# Mutational analysis of a nanobody designed against a bacterial glutaredoxin

The starting design was a 126-residue nanobody (VHH) that sat against a helix and an adjoining loop of its target, a glutaredoxin from a Gammaproteobacteria bacterium.

Target sequence: MQTKFKVVVYGTKWCIYCIAARRLLKNKKIKYENIIVSNANKRKELELLSGGKTVPQIFINSKPIGGFDQLLSLEENGFLESMLEKS

Starting design: EVQLVESGGGLVQAGDSLRLSCTASGRTSSIYTTAWFRQAPGKEREFVSVIDARIDVTDYADSVRGRFSISADSAKNTVYLQMNSLKPEDTAVYYCAVSLSRGTLSSVDEDEYDHWGQGTQVTVSS

This is the structural model for those sequences.
């Protein structure tokens, strides 16, 4: 996966935890790419990339970190900003 | 086991307000999301609104956005649906439903919800 953004959020249109993830990132003033997986083939591709079957699936520096619970944990434990600084 | 009881339905006039309640009992600590659905006569059941009260995140169907408000009182294990500016088109049986996980693909899909209430009738006359 290649993107200009350090953070990429994959989700669906009707996904409350995708809303929660985006709100967290916006509140921290973190820029991100939002990608809607609209069909079964794209969902399968996401599962292979991320290792997870659910949405959201969040990537930081092209590495899958999991879903909303994992993003929240990174923020609560103070690791989110340091993870974004890695190159 | 989780049980859900809806209340607050009734007969009102167009333009009126009504508040529905969904009270959970049993293993309520397992609940992550609570949603409202509705089914009008002769129609399929449709999504209305959803909340995860632990993180205070909500969403609404476009047909009710701006008129309905979902909220929670966690001490009472109760989720509310405040329905303002009611229209005859809002006439339906209203159901609450809960999901025991945050890993959902779509909040609008009935299959994402694990437990359902019996429903409460809302009738809006013109």
């Amino acid at each position: 996966m290649q993107t200009k953004f350090k953070v990429v959020v994959y989700g669906t249109k009707w996904c409350i935890y995708c809303i929660a993830a985006r709100r967290l990132l916006k509140n921290k003033k973190i820029k991100y790419e939002n990608i809607i997986v609209s069909n079964a083939n794209k969902r399968k591709e996401l599962e292979l990339l991320s290792g997870g079957k659910t949405v959201p699936q969040i990537f930081i520096n092209s590495k899958p970190i999991g879903g909303f619970d994992q993003l929240l944990s990174l923020e609560e434990n103070g690791f989110l900003e340091s993870m974004l600084e890695k190159s | 086991e989780v049980q859900l009881v809806e209340s607050g339905g009734g007969l009102v006039q167009a333009g009126d307000s009504l508040r529905l309640s969904c009270t959970a009992s049993g293993r309520t600590s397992s609940i992550y999301t609570t949603a409202w659905f509705r089914q009008a006569p002769g129609k399929e059941r449709e999504f209305v609104s959803v909340i995860d009260a632990r993180i205070d995140v909500t969403d609404y169907a476009d047909s009710v956005r701006g008129r309905f408000s979902i909220s929670a009182d966690s001490a009472k294990n109760t989720v509310y649906l405040q329905m303002n500016s009611l229209k005859p088109e809002d006439t339906a049986v209203y159901y609450c439903a809960v999901s025991l996980s945050r890993g959902t693909l779509s909040s609008v899909d009935e299959d994402e919800y694990d437990h359902w209430g019996q429903g409460t009738q809302v009738t809006v006359s013109s």

Residues are numbered sequentially along each chain, not by an antibody scheme. The nanobody's CDR2 covered the helical surface, with V50 against target I16, I55 against Y17 and F68, V57 against I16, I19 and A20, and D59 against I19. Target Y17 also met binder T33 in CDR1, D52 in CDR2 and R102 in CDR3, which formed a salt bridge with target D69. Further along CDR3, S107 and V108 engaged the target's loop residue W14.

Every structure and outcome below reflects how a predictive model saw the interface, and none was measured in a laboratory. Each step was compared with the parent sequence, the best design up to that point.

## 1. S107I/V108I

The CDR3 mutations S107I/V108I gave a predicted gain in binding. I107 kept the backbone pairing with target W14 and traded serine's hydrogen bond to the I16 backbone for packing against W14 and I16, while I108 rested on W14 as valine had. Nearby, target Y17 switched hydrogen-bond partners from binder D52 to R102. Better coverage of a hydrophobic patch may explain the gain, though neither mutation was tested alone. Both were carried forward.

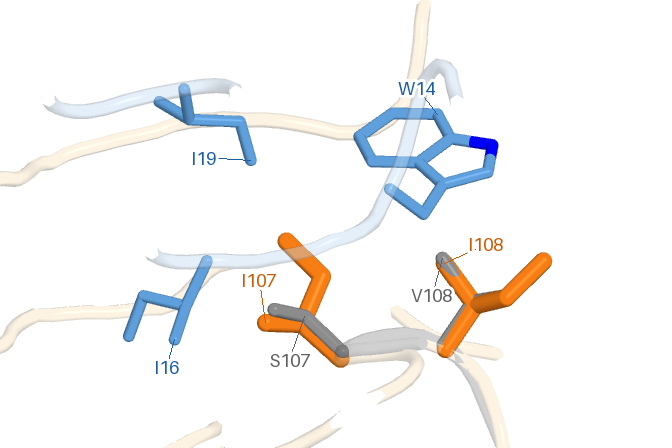
S107I/V108I beside target W14, I16 and I19 (blue), with old side chains in gray, new ones in orange and the old binder laid onto the new pose. The close-ups each come from a single predicted structure, whose polar contacts are dashed; some don't hold up in repeat predictions, and the text doesn't count them.

## 2. R102Y/L105R

Computed binding went down with R102Y/L105R in CDR3. Y102 lay against target I16 and Y17 but lacked arginine's hydrogen bond to Y17 and salt bridge to D69. Binder L105 had only grazed the target, and R105 found no stable partner. The backbone bond from binder T104 to target I16 also disappeared. These polar losses may have outweighed the new packing, and the pair was dropped.

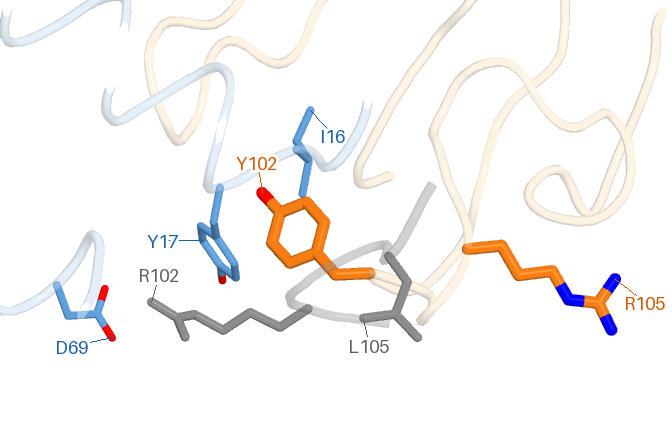
R102Y/L105R with target I16, Y17 and D69.

## 3. I108P

I108P in CDR3 caused a large predicted loss and was discarded. Isoleucine had rested against target W14, whereas the variant could not be placed on the target with confidence. Proline restricts the backbone and may have distorted the neighboring pairing between binder I107 and target W14.

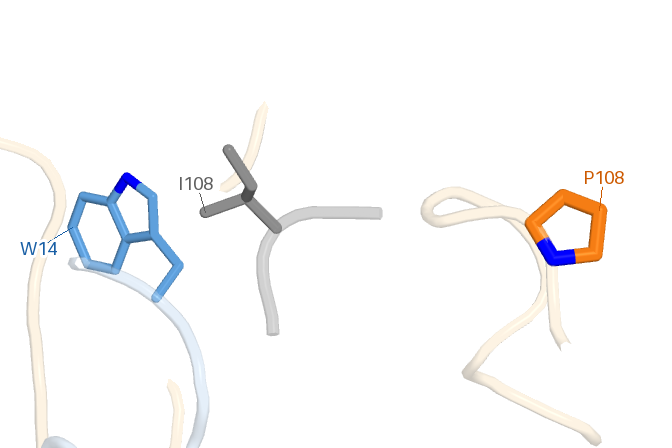
I108P beside target W14, with the variant laid onto the parent's pose.

## 4. R102Y/S106G

With R102Y/S106G, computed binding went down sharply, and the parent sequence stood. No reliable complex emerged. In CDR3, R102 had bonded to target Y17 and D69, while S106 only brushed W14. Removing the charge, loosening the loop with glycine, or both could have been responsible.

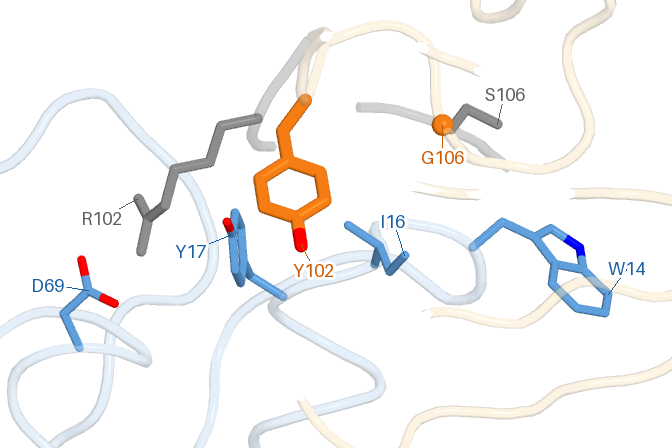
R102Y/S106G laid onto the parent's pose, with target W14, I16, Y17 and D69.

## 5. R102F/I107K

The CDR3 pair R102F/I107K produced a large predicted loss and was not kept. The model settled on no convincing arrangement. Phenylalanine could not reproduce arginine's salt bridge to target D69, and lysine brought a charge where I107 had covered the nonpolar side chains of target W14 and I16. Either was a plausible cause.

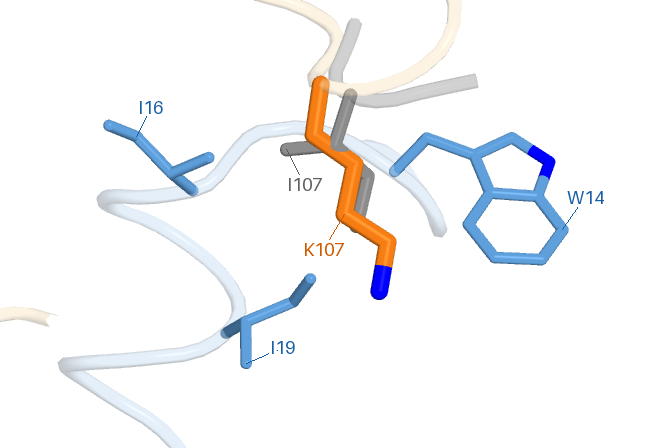
I107K with target W14, I16 and I19.

## 6. D56W

D56W in CDR2 left computed binding essentially unchanged. Aspartate and tryptophan each made only glancing contact with target R23, suggesting that the position lay at the rim of the interface, where a large ring could fit without contributing. The parent sequence retained D56.

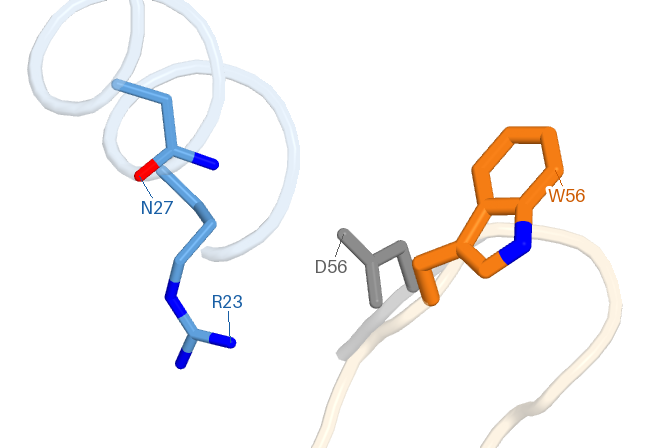
D56W near target R23 and N27.

## 7. I55S/S106F

A large predicted loss followed I55S/S106F, which was rejected. I55 in CDR2 had nestled against the rings of target Y17 and F68, and S106 in CDR3 had lightly touched W14. The variant had no dependable pose. Serine was probably too small and polar for the aromatic patch, although crowding by F106 could not be excluded.

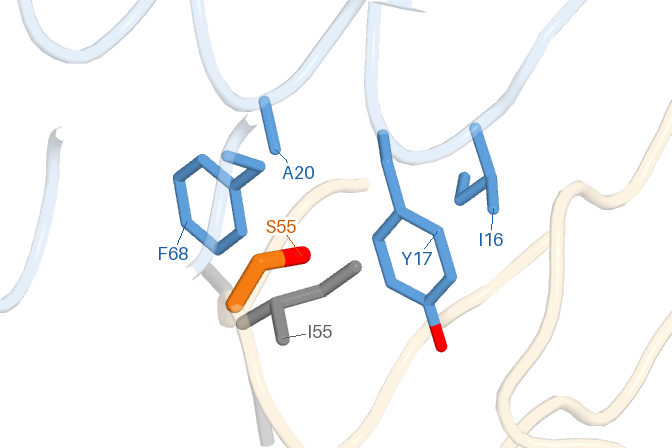
I55S with target I16, Y17, A20 and F68.

## 8. T33V

Computed binding went down with T33V in CDR1, so threonine stayed. Although similar in shape, valine scarcely reached target I16, against which threonine had packed. Binder D52 also lost its packing on target I16, V57 its packing on I19, and T104 its backbone bond to I16. The threonine hydroxyl may have helped position the loops, but the contacts did not show how.

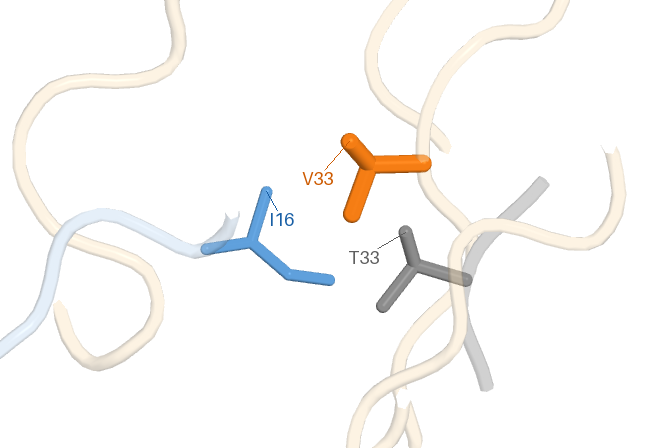
T33V beside target I16.

## 9. D59N

The CDR2 mutation D59N brought a large predicted loss and was set aside. Aspartate had only skimmed target W14 and I19, yet its neutral counterpart left the binder's placement uncertain. The charge may have mattered, but the contacts did not explain a loss of this size.

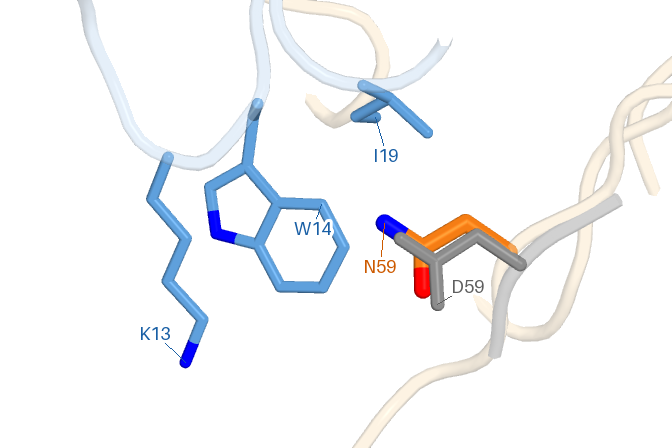
D59N laid onto the parent's pose, near target K13, W14 and I19.

## 10. V57D

V57D in CDR2 sent computed binding far down, and valine was retained. It had sat against I16, I19 and A20 on the target helix, while the variant yielded no credible complex. Burying a carboxylate on this nonpolar surface would cost hydration without supplying a charged partner, which probably accounted for the result.

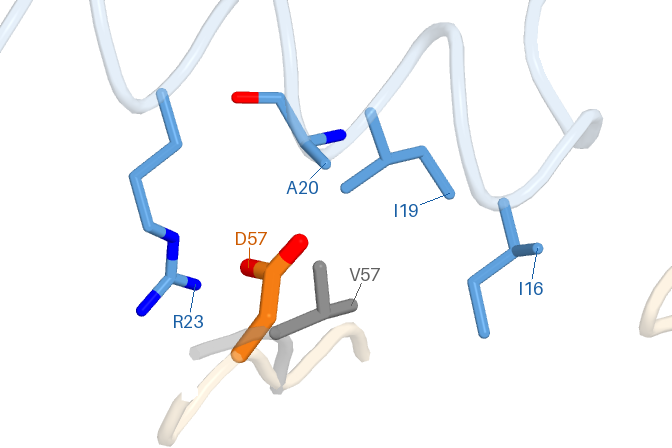
V57D laid onto the parent's pose, with target I16, I19, A20 and R23.

## 11. R102L/I108P

R102L/I108P in CDR3 led to a large predicted loss and was discarded. The mutations replaced the arginine bonded to target Y17 and D69 and the isoleucine lying on W14, and no trustworthy pose remained. Because I108P alone had caused a large loss in step 3, the result said little about leucine at position 102.

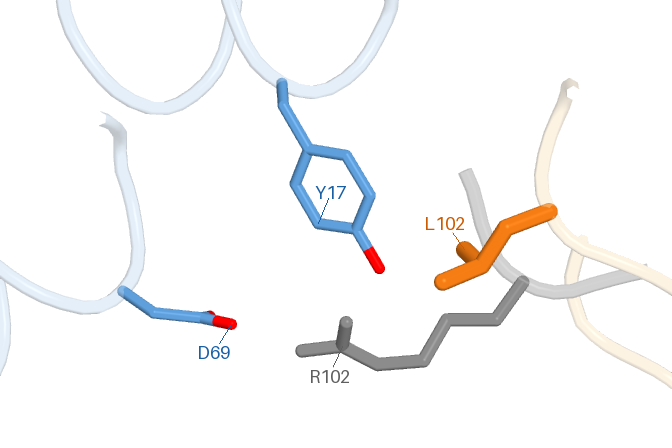
R102L laid onto the parent's pose, beside target Y17 and D69.

## 12. T104N

Computed binding went up with T104N in CDR3. Threonine had made a backbone-to-backbone hydrogen bond with target I16. Asparagine bonded to the backbone of target I16, Y17 and V55 and packed against C15 and Y17. Its amide can both donate and accept hydrogen bonds, which probably suited the exposed backbone where the helix began.

The surroundings adjusted as well. Binder L105 took up a backbone pairing with target I16 and binder I55 reached A20, while R102 exchanged its earlier hydrogen bond and packing with target Y17 for a bond from its own backbone. N104 entered the parent sequence.

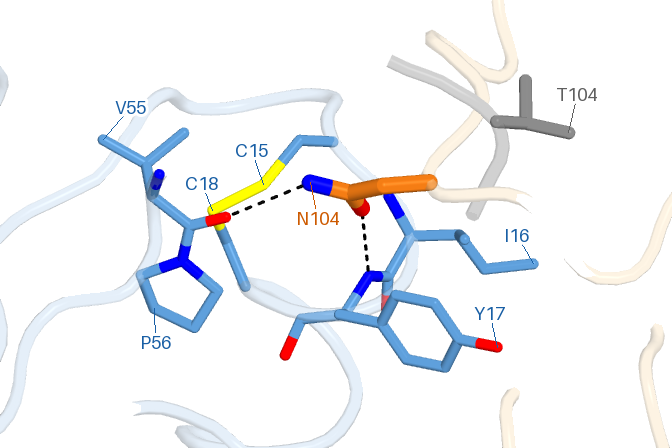
T104N among target C15, I16, Y17, C18, V55 and P56.

## 13. V57L/I108F

V57L/I108F, spanning CDR2 and CDR3, resulted in a large predicted loss and was not adopted. V57 had fitted against target I16, I19 and A20, and I108 against W14, but the variant could not be positioned reliably. Both replacements were hydrophobic and larger, suggesting that size or shape was limiting at one site or both.

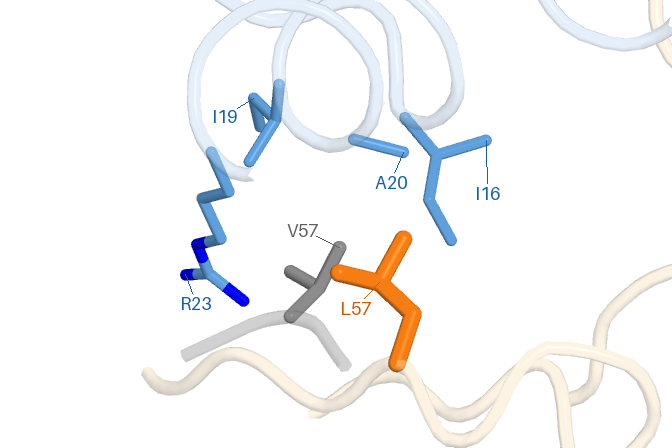
V57L with target I16, I19, A20 and R23.

## 14. D52S/L105M

D52S/L105M yielded a predicted gain. In CDR2, the smaller S52 only brushed target I16, where aspartate had packed. In CDR3, M105 preserved the backbone pairing with I16 and added packing against it, although binder N104 lost its packing on target C15. Flexible methionine may have fitted around I16 better than leucine, and removing a charge beside that residue may also have helped. The effects were not separated, and both mutations were carried forward.

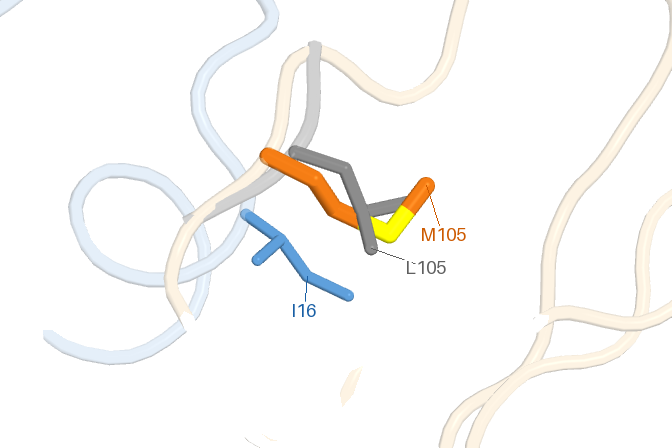
L105M beside target I16.

## 15. V57P/N104K

Computed binding went down steeply with V57P/N104K, leaving the parent sequence unchanged. The model found no well-supported binding mode. Proline may have bent CDR2 where V57 met target I16, I19 and A20, while lysine in CDR3 was unlikely to reproduce asparagine's bonds to the backbone of target I16, Y17 and V55.

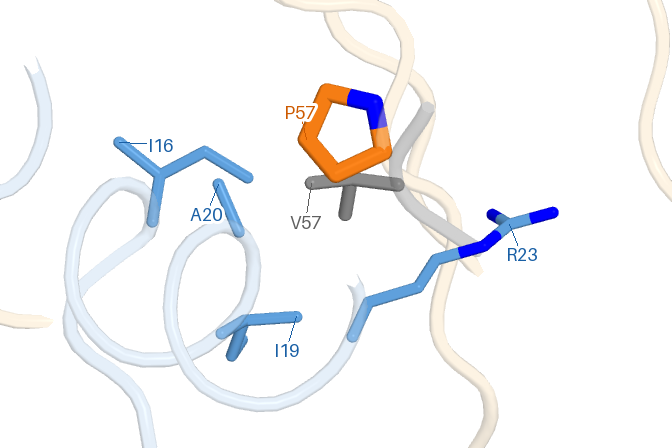
V57P with target I16, I19, A20 and R23.

## 16. I107N/I108A

The CDR3 mutations I107N/I108A incurred a large predicted loss and were dropped. I107 had covered target W14, I16 and I19, with I108 also against W14, and the variant's position was unresolved. A polar residue and a very short one presumably removed too much hydrophobic surface, consistent with step 1.

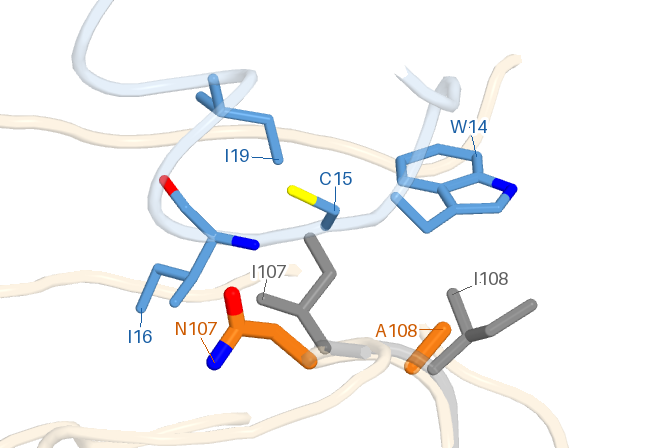
I107N/I108A laid onto the parent's pose, with target W14, C15, I16 and I19.

## 17. S52D/N104S

With S52D/N104S, computed binding went down, and neither mutation was kept. Position 52 in CDR2 stayed in marginal contact with target I16. In CDR3, S104 packed against I16 and paired with it backbone to backbone, but lacked asparagine's bonds to target Y17 and V55. Binder R102 regained side-chain contacts with target Y17 and D69, whereas I55 lost target A20 and D56 lost N27. Serine's shorter reach was a likely cause, though the restored charge at position 52 may have contributed.

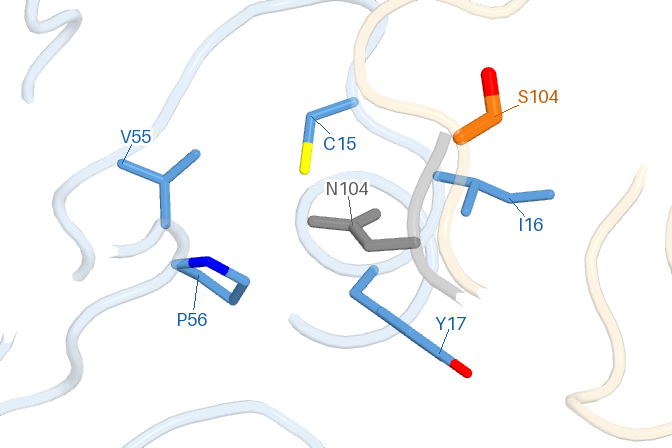
N104S with target C15, I16, Y17, V55 and P56.

## Final design

The best design was that of step 14, which carried D52S/T104N/L105M/S107I/V108I. It showed a large predicted gain over the start, and its interface was modelled with moderate confidence.

Final sequence: EVQLVESGGGLVQAGDSLRLSCTASGRTSSIYTTAWFRQAPGKEREFVSVISARIDVTDYADSVRGRFSISADSAKNTVYLQMNSLKPEDTAVYYCAVSLSRGNMSIIDEDEYDHWGQGTQVTVSS

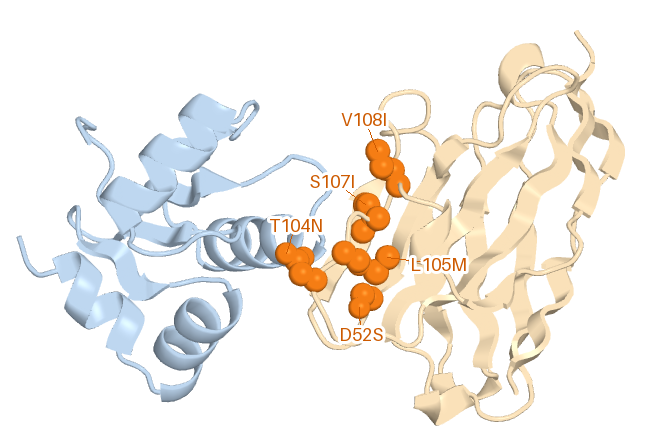
The final complex, with the target in pale blue, the binder in pale orange and side chains that differ from the start as orange spheres.

## What the target wants from a binder

The predictions favored hydrophobic coverage of target W14, I16, I19 and A20, combined with hydrogen bonds to the target backbone. In CDR3, this meant asparagine at 104 to bond with target I16, Y17 and V55, methionine at 105 against I16, and isoleucines at 107 and 108 over W14. Only the benefit of N104 was isolated by a single mutation. In CDR2, the favored residues were a compact, nonpolar V57 on the helix and a hydrophobic I55 against target Y17 and F68. Around this core, framework F47 met target W14, and binder D56 and D62 formed salt bridges with target R23 and K13, respectively, although position 56 had earlier tolerated tryptophan.

The predictions disfavored aspartate at binder position 57, proline at 108, and even the conservative mutations T33V and D59N. Paired mutations argued less directly against polar residues at 55 or 107, extra bulk at 57 or 108, and lysine or serine at 104. Every variant that replaced R102 showed a predicted loss, but each carried a second mutation, so keeping arginine there is a cautious choice rather than an established requirement.